The target was a transcriptional regulator from Pseudomonadota, possibly a single domain of it.

Target sequence: MEALERGQTPDAYFGIGFADLPQLLSTFTPRRWELLKCLSERGPMAVAELARALGRDYKNVHGDIAALSAWMAVARDADGRVSVPWDELDLRVPLQHQAA

Starting nanobody, numbered sequentially along the chain: QVQLQESGGGLVQAGGSLRLSCAVSGSSFSNFNLGWYRQAPGKQREFVASIKRRGTAYYRDSVKGRFTISRDNAKNTVYLQMNSLKPEDTAVYYCNALDVSLRGRSELQDYWGQGTQVTVSS

All structures and binding outcomes described here were predicted by computation, not measured.

## Round 1: positions 54 and 101

Lysine in place of Arg54 and alanine in place of Ser101 left predicted binding about the same. In CDR2, lysine still lay against the target's Asp87 but lost arginine's salt bridge to Glu88, suggesting that this bridge was dispensable. Neither residue at CDR3 position 101 made steady contact. The starting design remained the running best.

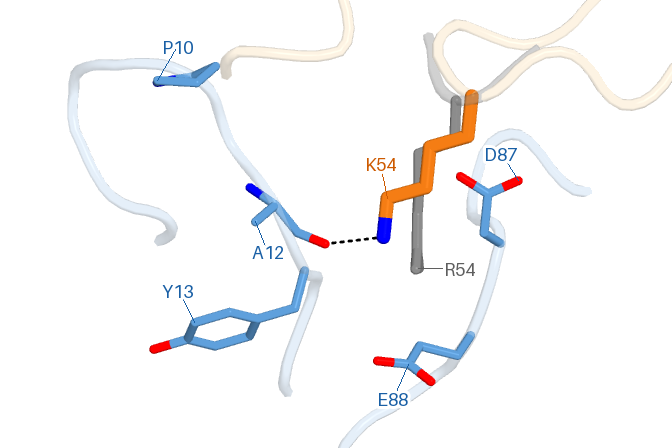
Lysine in place of Arg54 near Asp87 and Glu88, with the old side chain gray, the new orange and target residues blue. Each close-up shows one of several predicted models, with close polar atoms joined by dashes; the text counts only contacts that most of the models share.

## Round 2: position 110

Glutamate in place of Asp110 gave a better predicted binder and was kept. Aspartate at this CDR3 position had made no steady contact, whereas glutamate lay against the target's Asp77 and hydrogen-bonded to the Ala78 backbone. The binder's Arg53 also gained a bond to the target's Ala12 backbone. The extra reach probably outweighed the repulsion from Asp77.

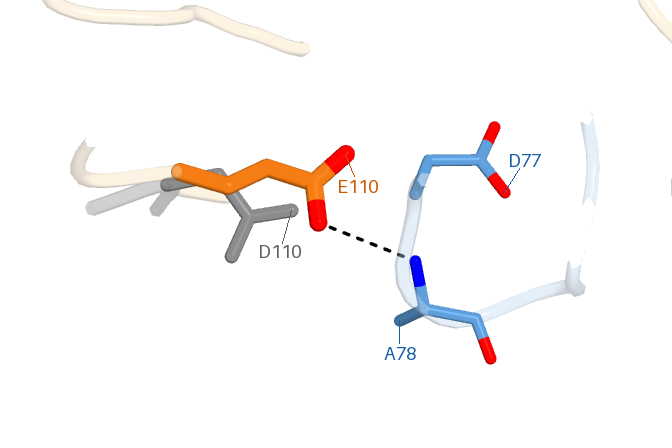
Glutamate in place of Asp110, with target Asp77 and Ala78.

## Round 3: positions 54 and 100

With serine in place of Arg54 and threonine in place of Val100, the design was a better predicted binder and became the running best. Serine traded salt bridges with the target's Asp87 and Glu88 for a hydrogen bond to Asp87. In CDR3, threonine, shaped much like valine, stayed against the target's Trp86. Neither substitution could be credited alone.

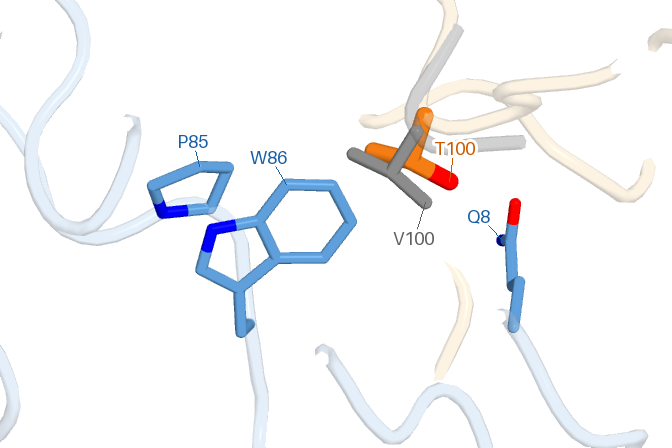
Threonine in place of Val100, with target Gln8, Pro85 and Trp86.

## Round 4: positions 98 and 101

Lysine in place of Leu98, with glycine in place of Ser101, made a far poorer predicted binder and was discarded. Leucine had grazed the target's Ala75 and Pro85, while lysine met Asp77 without forming a salt bridge. Glycine lost serine's faint touch on the target's Gln8. A partly buried charge or a loosened CDR3 may have been responsible.

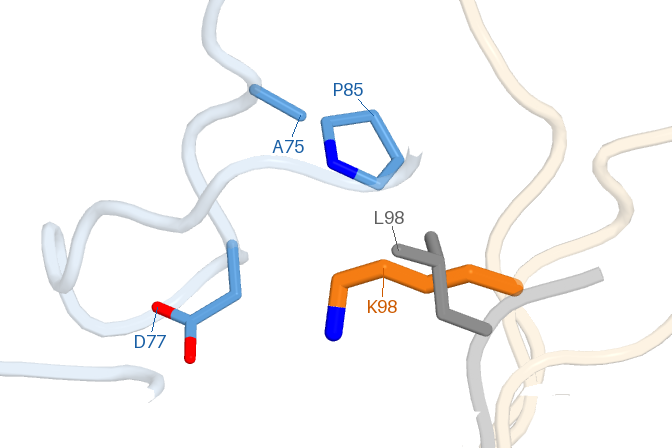
Lysine in place of Leu98, with target Ala75, Asp77 and Pro85.

## Round 5: position 100

Phenylalanine in place of Thr100 produced a far poorer predicted binder, so threonine stayed. Threonine had rested on the target's Trp86, but the variant could not be placed reliably on the target. The ring was plausibly too bulky for this spot.

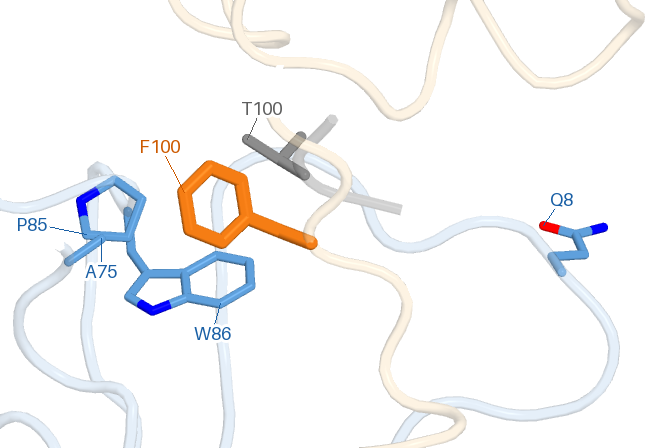
Phenylalanine in place of Thr100, with target Pro85 and Trp86.

## Round 6: positions 108 and 110

Phenylalanine in place of both Leu108 and Glu110 gave a comparable predicted binder, and the running best stood. Phe108 kept leucine's contacts with the target's Met72, Pro85 and Trp86 and added Ala75. Phe110 lay along the target's Arg76 and Asp77, shedding both the charge repulsion and the bond to Ala78. Gains and losses may have cancelled.

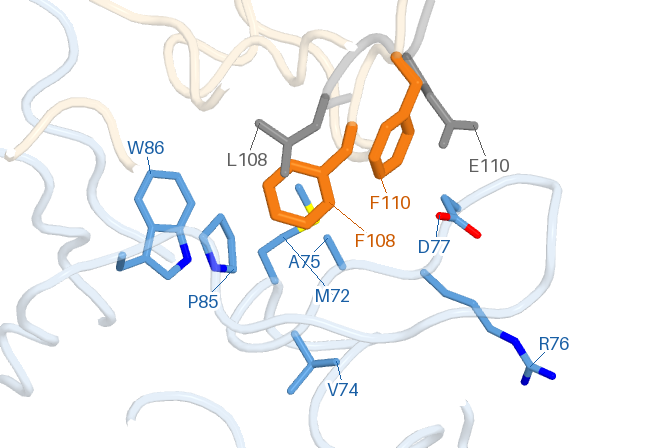
Phenylalanine in place of Leu108 and Glu110, with target Met72, Ala75, Arg76, Asp77 and Trp86.

## Round 7: position 58

Histidine in place of Tyr58 made little difference to predicted binding and was not adopted. The smaller CDR2 ring kept the hydrogen bond to the target's Ser40 backbone and the contacts with Arg42 and Gly43. It lost Glu41 and Pro44, apparently at little cost.

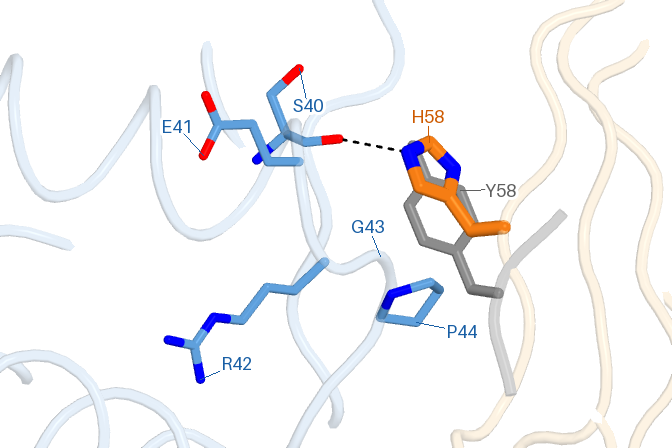
Histidine in place of Tyr58, with target Ser40 through Pro44.

## Round 8: positions 33 and 58

Phenylalanine in place of Asn33 and alanine in place of Tyr58 yielded a better predicted binder, the new running best. In CDR1, asparagine's hydrogen bond to the target's Pro85 backbone gave way to a ring lying against Pro44, Ser83 and Pro85. Prolines offer good nonpolar surfaces for aromatic rings. Alanine retained only the target's Arg42, while the binder's Lys52 gained a hydrogen bond to Ser40, tyrosine's former partner. This round could not separate the two substitutions' effects.

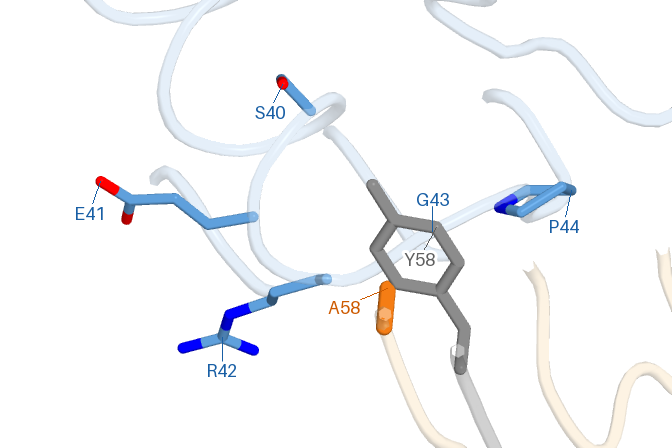
Alanine in place of Tyr58, with target Ser40 through Pro44.

## Round 9: positions 52 and 110

Asparagine in place of both Lys52 and Glu110 resulted in a far poorer predicted binder and was rejected. No dependable binding arrangement emerged. From CDR2, lysine had hydrogen-bonded to the target's Ser40 and Trp86 backbone and lain against Trp86 and Asp87, while glutamate had reached Ala78. Asparagine may have been too short at either site.

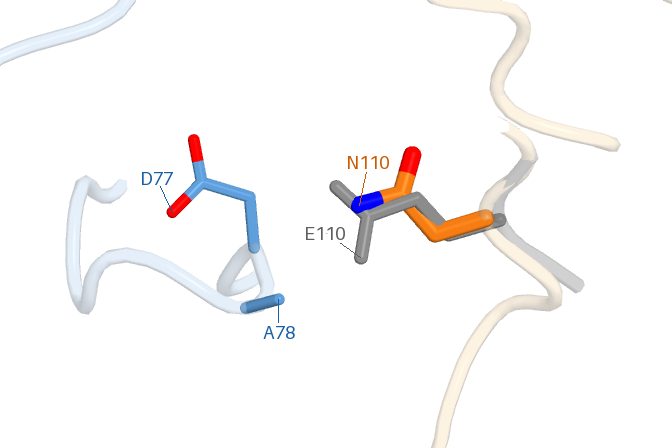
Asparagine in place of Glu110, laid onto the earlier design's pose, with target Asp77 and Ala78.

## Round 10: position 100

Tyrosine in place of Thr100 was a poorer predicted binder, and threonine was retained. The ring added the target's Pro85 to the existing Trp86 contact, but the binder's Leu102 lost Met72. As with phenylalanine, bulk here probably disturbed the fit of CDR3.

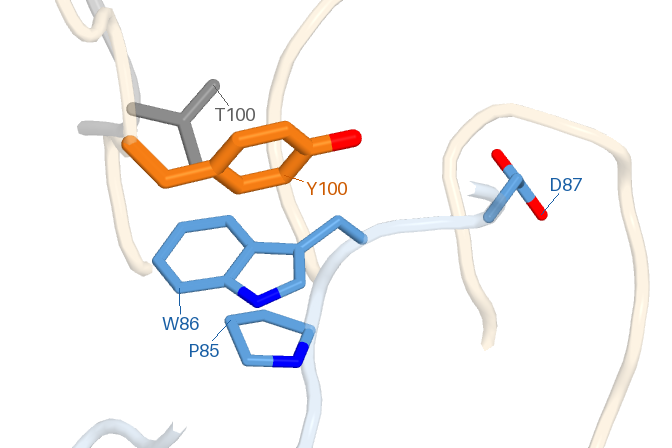
Tyrosine in place of Thr100, with target Pro85, Trp86 and Asp87.

## Round 11: positions 31 and 98

Aspartate in place of Asn31, with phenylalanine in place of Leu98, gave an equivalent predicted binder and was not kept. CDR1 lost asparagine's hydrogen bond to the target's Asp11, as might be expected when two acids meet. Phenylalanine touched the target's Ala75 and Asp77, where leucine had touched Pro85.

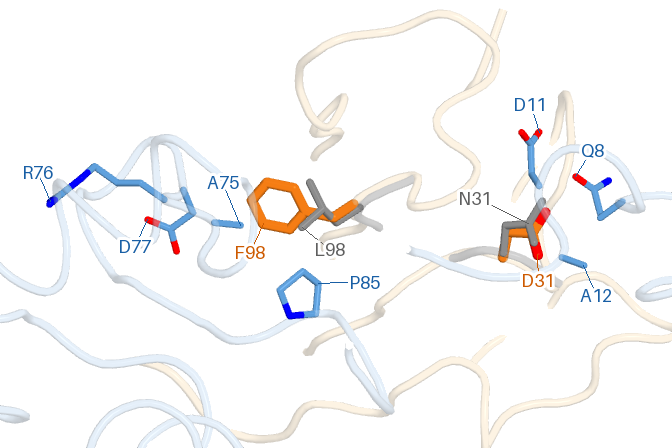
Aspartate in place of Asn31 and phenylalanine in place of Leu98, with target Asp11, Ala75, Asp77 and Pro85.

## Round 12: position 33

A far poorer predicted binder came from glutamine in place of Phe33, so phenylalanine stayed. Glutamine still touched the target's Pro85 but lost Pro44 and Ser83. This lone substitution showed that Phe33 mattered, probably because its broad nonpolar face spanned both prolines.

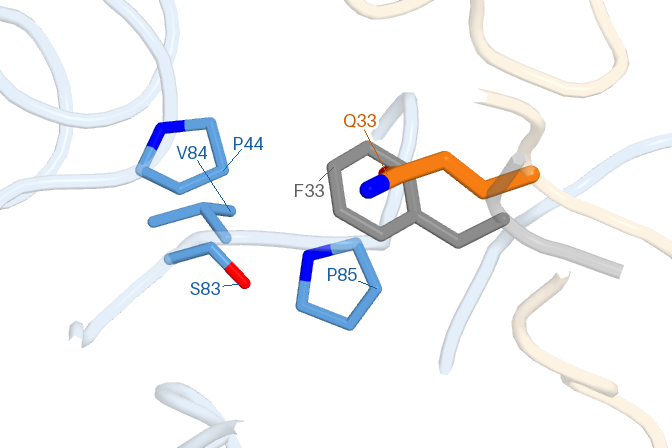
Glutamine in place of Phe33, with target Pro44, Ser83 and Pro85.

## Round 13: positions 59 and 98

Phenylalanine in place of both Tyr59 and Leu98 left the prediction essentially unchanged, and neither was adopted. Either ring at CDR2 position 59 only brushed the target's Arg42. Phe98 again exchanged the target's Pro85 for Ala75 and Asp77, suggesting room for different nonpolar shapes.

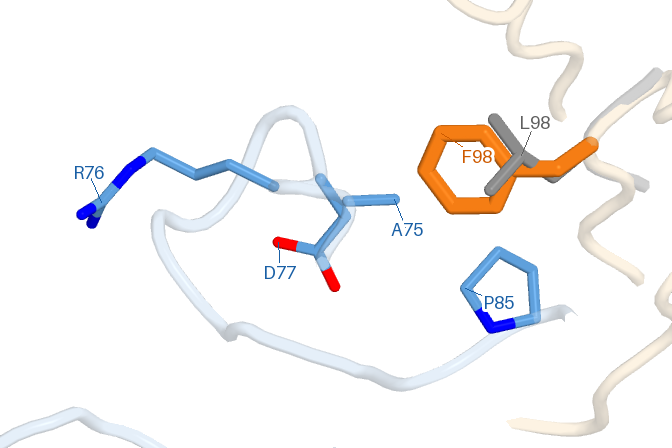
Phenylalanine in place of Leu98, with target Ala75, Asp77 and Pro85.

## Round 14: positions 50 and 107

Threonine in place of Ser50 and phenylalanine in place of Glu107 made a similar predicted binder, leaving the running best intact. In CDR2, threonine firmed up serine's light contact with the target's Pro44, but the binder's Phe33 lost that proline, perhaps offsetting the gain. CDR3 position 107 merely skimmed the target's Met72 either way.

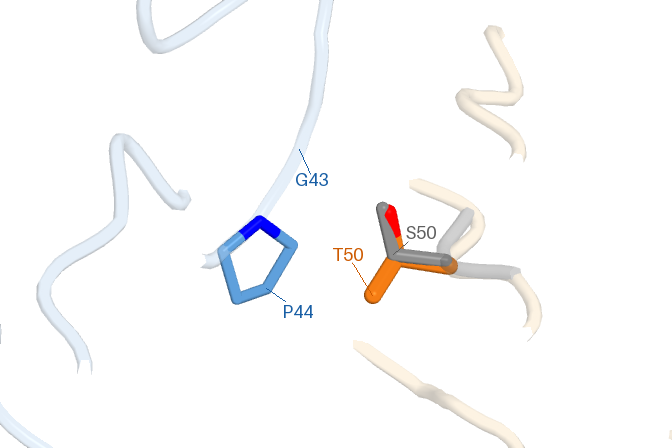
Threonine in place of Ser50, with target Gly43 and Pro44.

## Round 15: position 102

Predicted binding held level with methionine in place of Leu102, and leucine was kept. Leucine had lain against the target's Phe14 and Met72, whereas methionine touched only Met72. A similarly sized nonpolar chain seemed adequate here in CDR3.

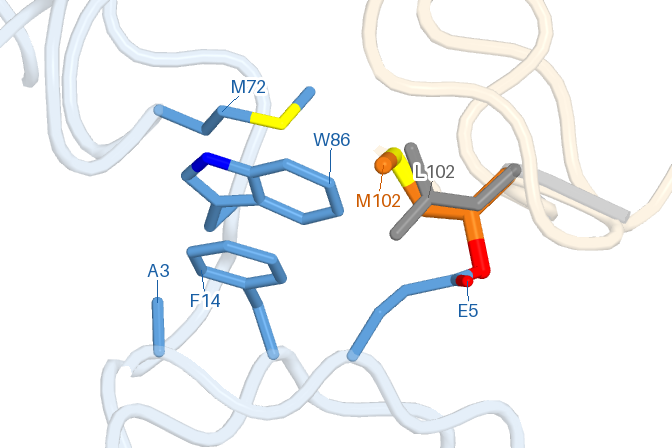
Methionine in place of Leu102, with target Phe14 and Met72.

## Round 16: positions 33 and 102

Asparagine in place of Phe33, with isoleucine in place of Leu102, gave a poorer predicted binder and was dropped. Asparagine regained its bond to the target's Pro85 backbone but gave up the ring's packing. Isoleucine kept the target's Phe14 and swapped Met72 for Trp86, while the binder's Lys52 and Ser54 lost contacts with Asp87. Given round 12, losing the ring probably contributed.

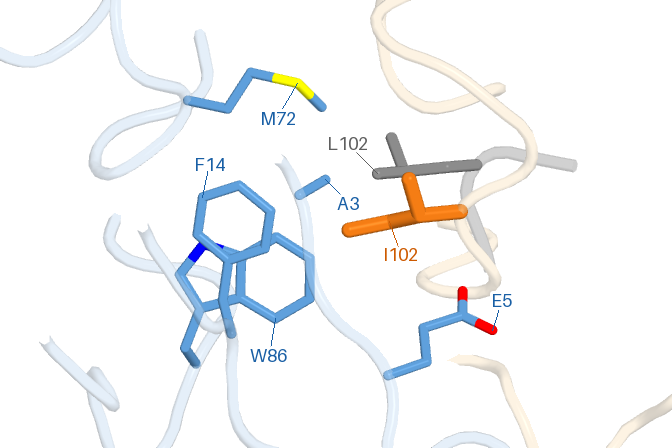
Isoleucine in place of Leu102, with target Phe14, Met72 and Trp86.

## Round 17: position 106

Valine in place of Ser106 was neither a better nor a poorer predicted binder, so serine remained. Both only grazed the target's Met72, so this CDR3 position was probably too peripheral for added nonpolar surface to help.

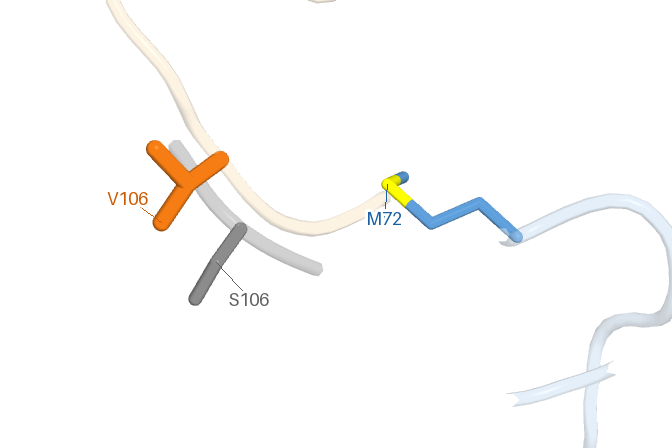
Valine in place of Ser106, with target Met72.

## Round 18: positions 33 and 102

Alanine in place of Phe33 and glycine in place of Leu102 made a far poorer predicted binder and were discarded. The variant had no trustworthy placement. Stripping side chains from both the target's Pro44–Pro85 surface and its Phe14–Met72 patch likely removed too much nonpolar contact.

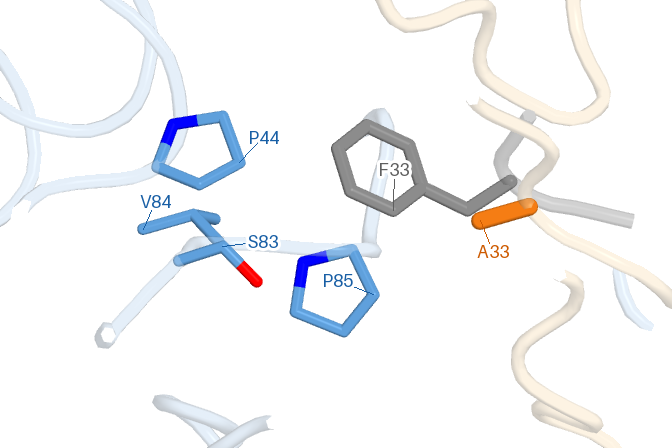
Alanine in place of Phe33, with target Pro44, Ser83 and Pro85.

## What the predictions favor

The best design overall came from round 8 and carried Phe33, Ser54, Ala58, Thr100 and Glu110. It was a far better predicted binder than the start, with a confidently modelled interface.

Final sequence: QVQLQESGGGLVQAGGSLRLSCAVSGSSFSNFFLGWYRQAPGKQREFVASIKRSGTAAYRDSVKGRFTISRDNAKNTVYLQMNSLKPEDTAVYYCNALDTSLRGRSELQEYWGQGTQVTVSS

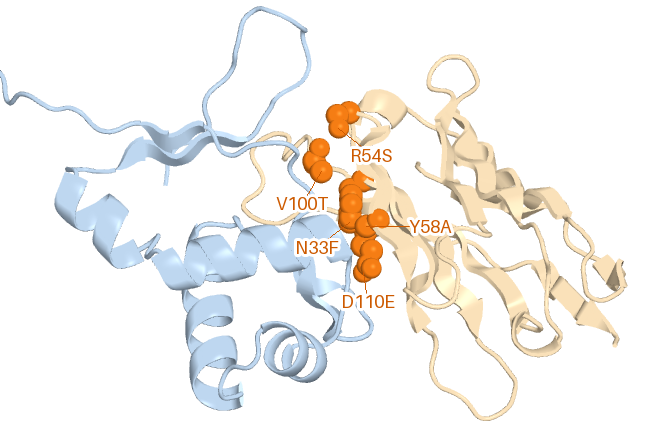
The final complex, with the target pale blue, the binder pale orange and side chains that differ from the start as orange spheres.

The predictions favored an aromatic ring at binder position 33, across the target's Pro44, Ser83 and Pro85, and a compact residue at 100, against Trp86. Nonpolar side chains suited binder positions 98, 102 and 108, covering the target's Pro85, Phe14, Met72 and Trp86. Position 110 preferred glutamate's reach toward the target's Asp77 and Ala78 over aspartate's.

Around this core, the binder's Lys52 bonded to Ser40 and Trp86, and Ser54 to Asp87, while small residues sufficed at 54 and 58. The binder's framework residues Tyr37, Arg45 and Phe47, never varied, met the target's Arg81, Asp79 and Pro44, respectively.

The predictions argued against aromatic rings at 100 and small or polar residues at 33. Lysine at 98, asparagine at 52 or 110, and glycine at 101 or 102 also warranted caution, although each was tried only alongside another substitution.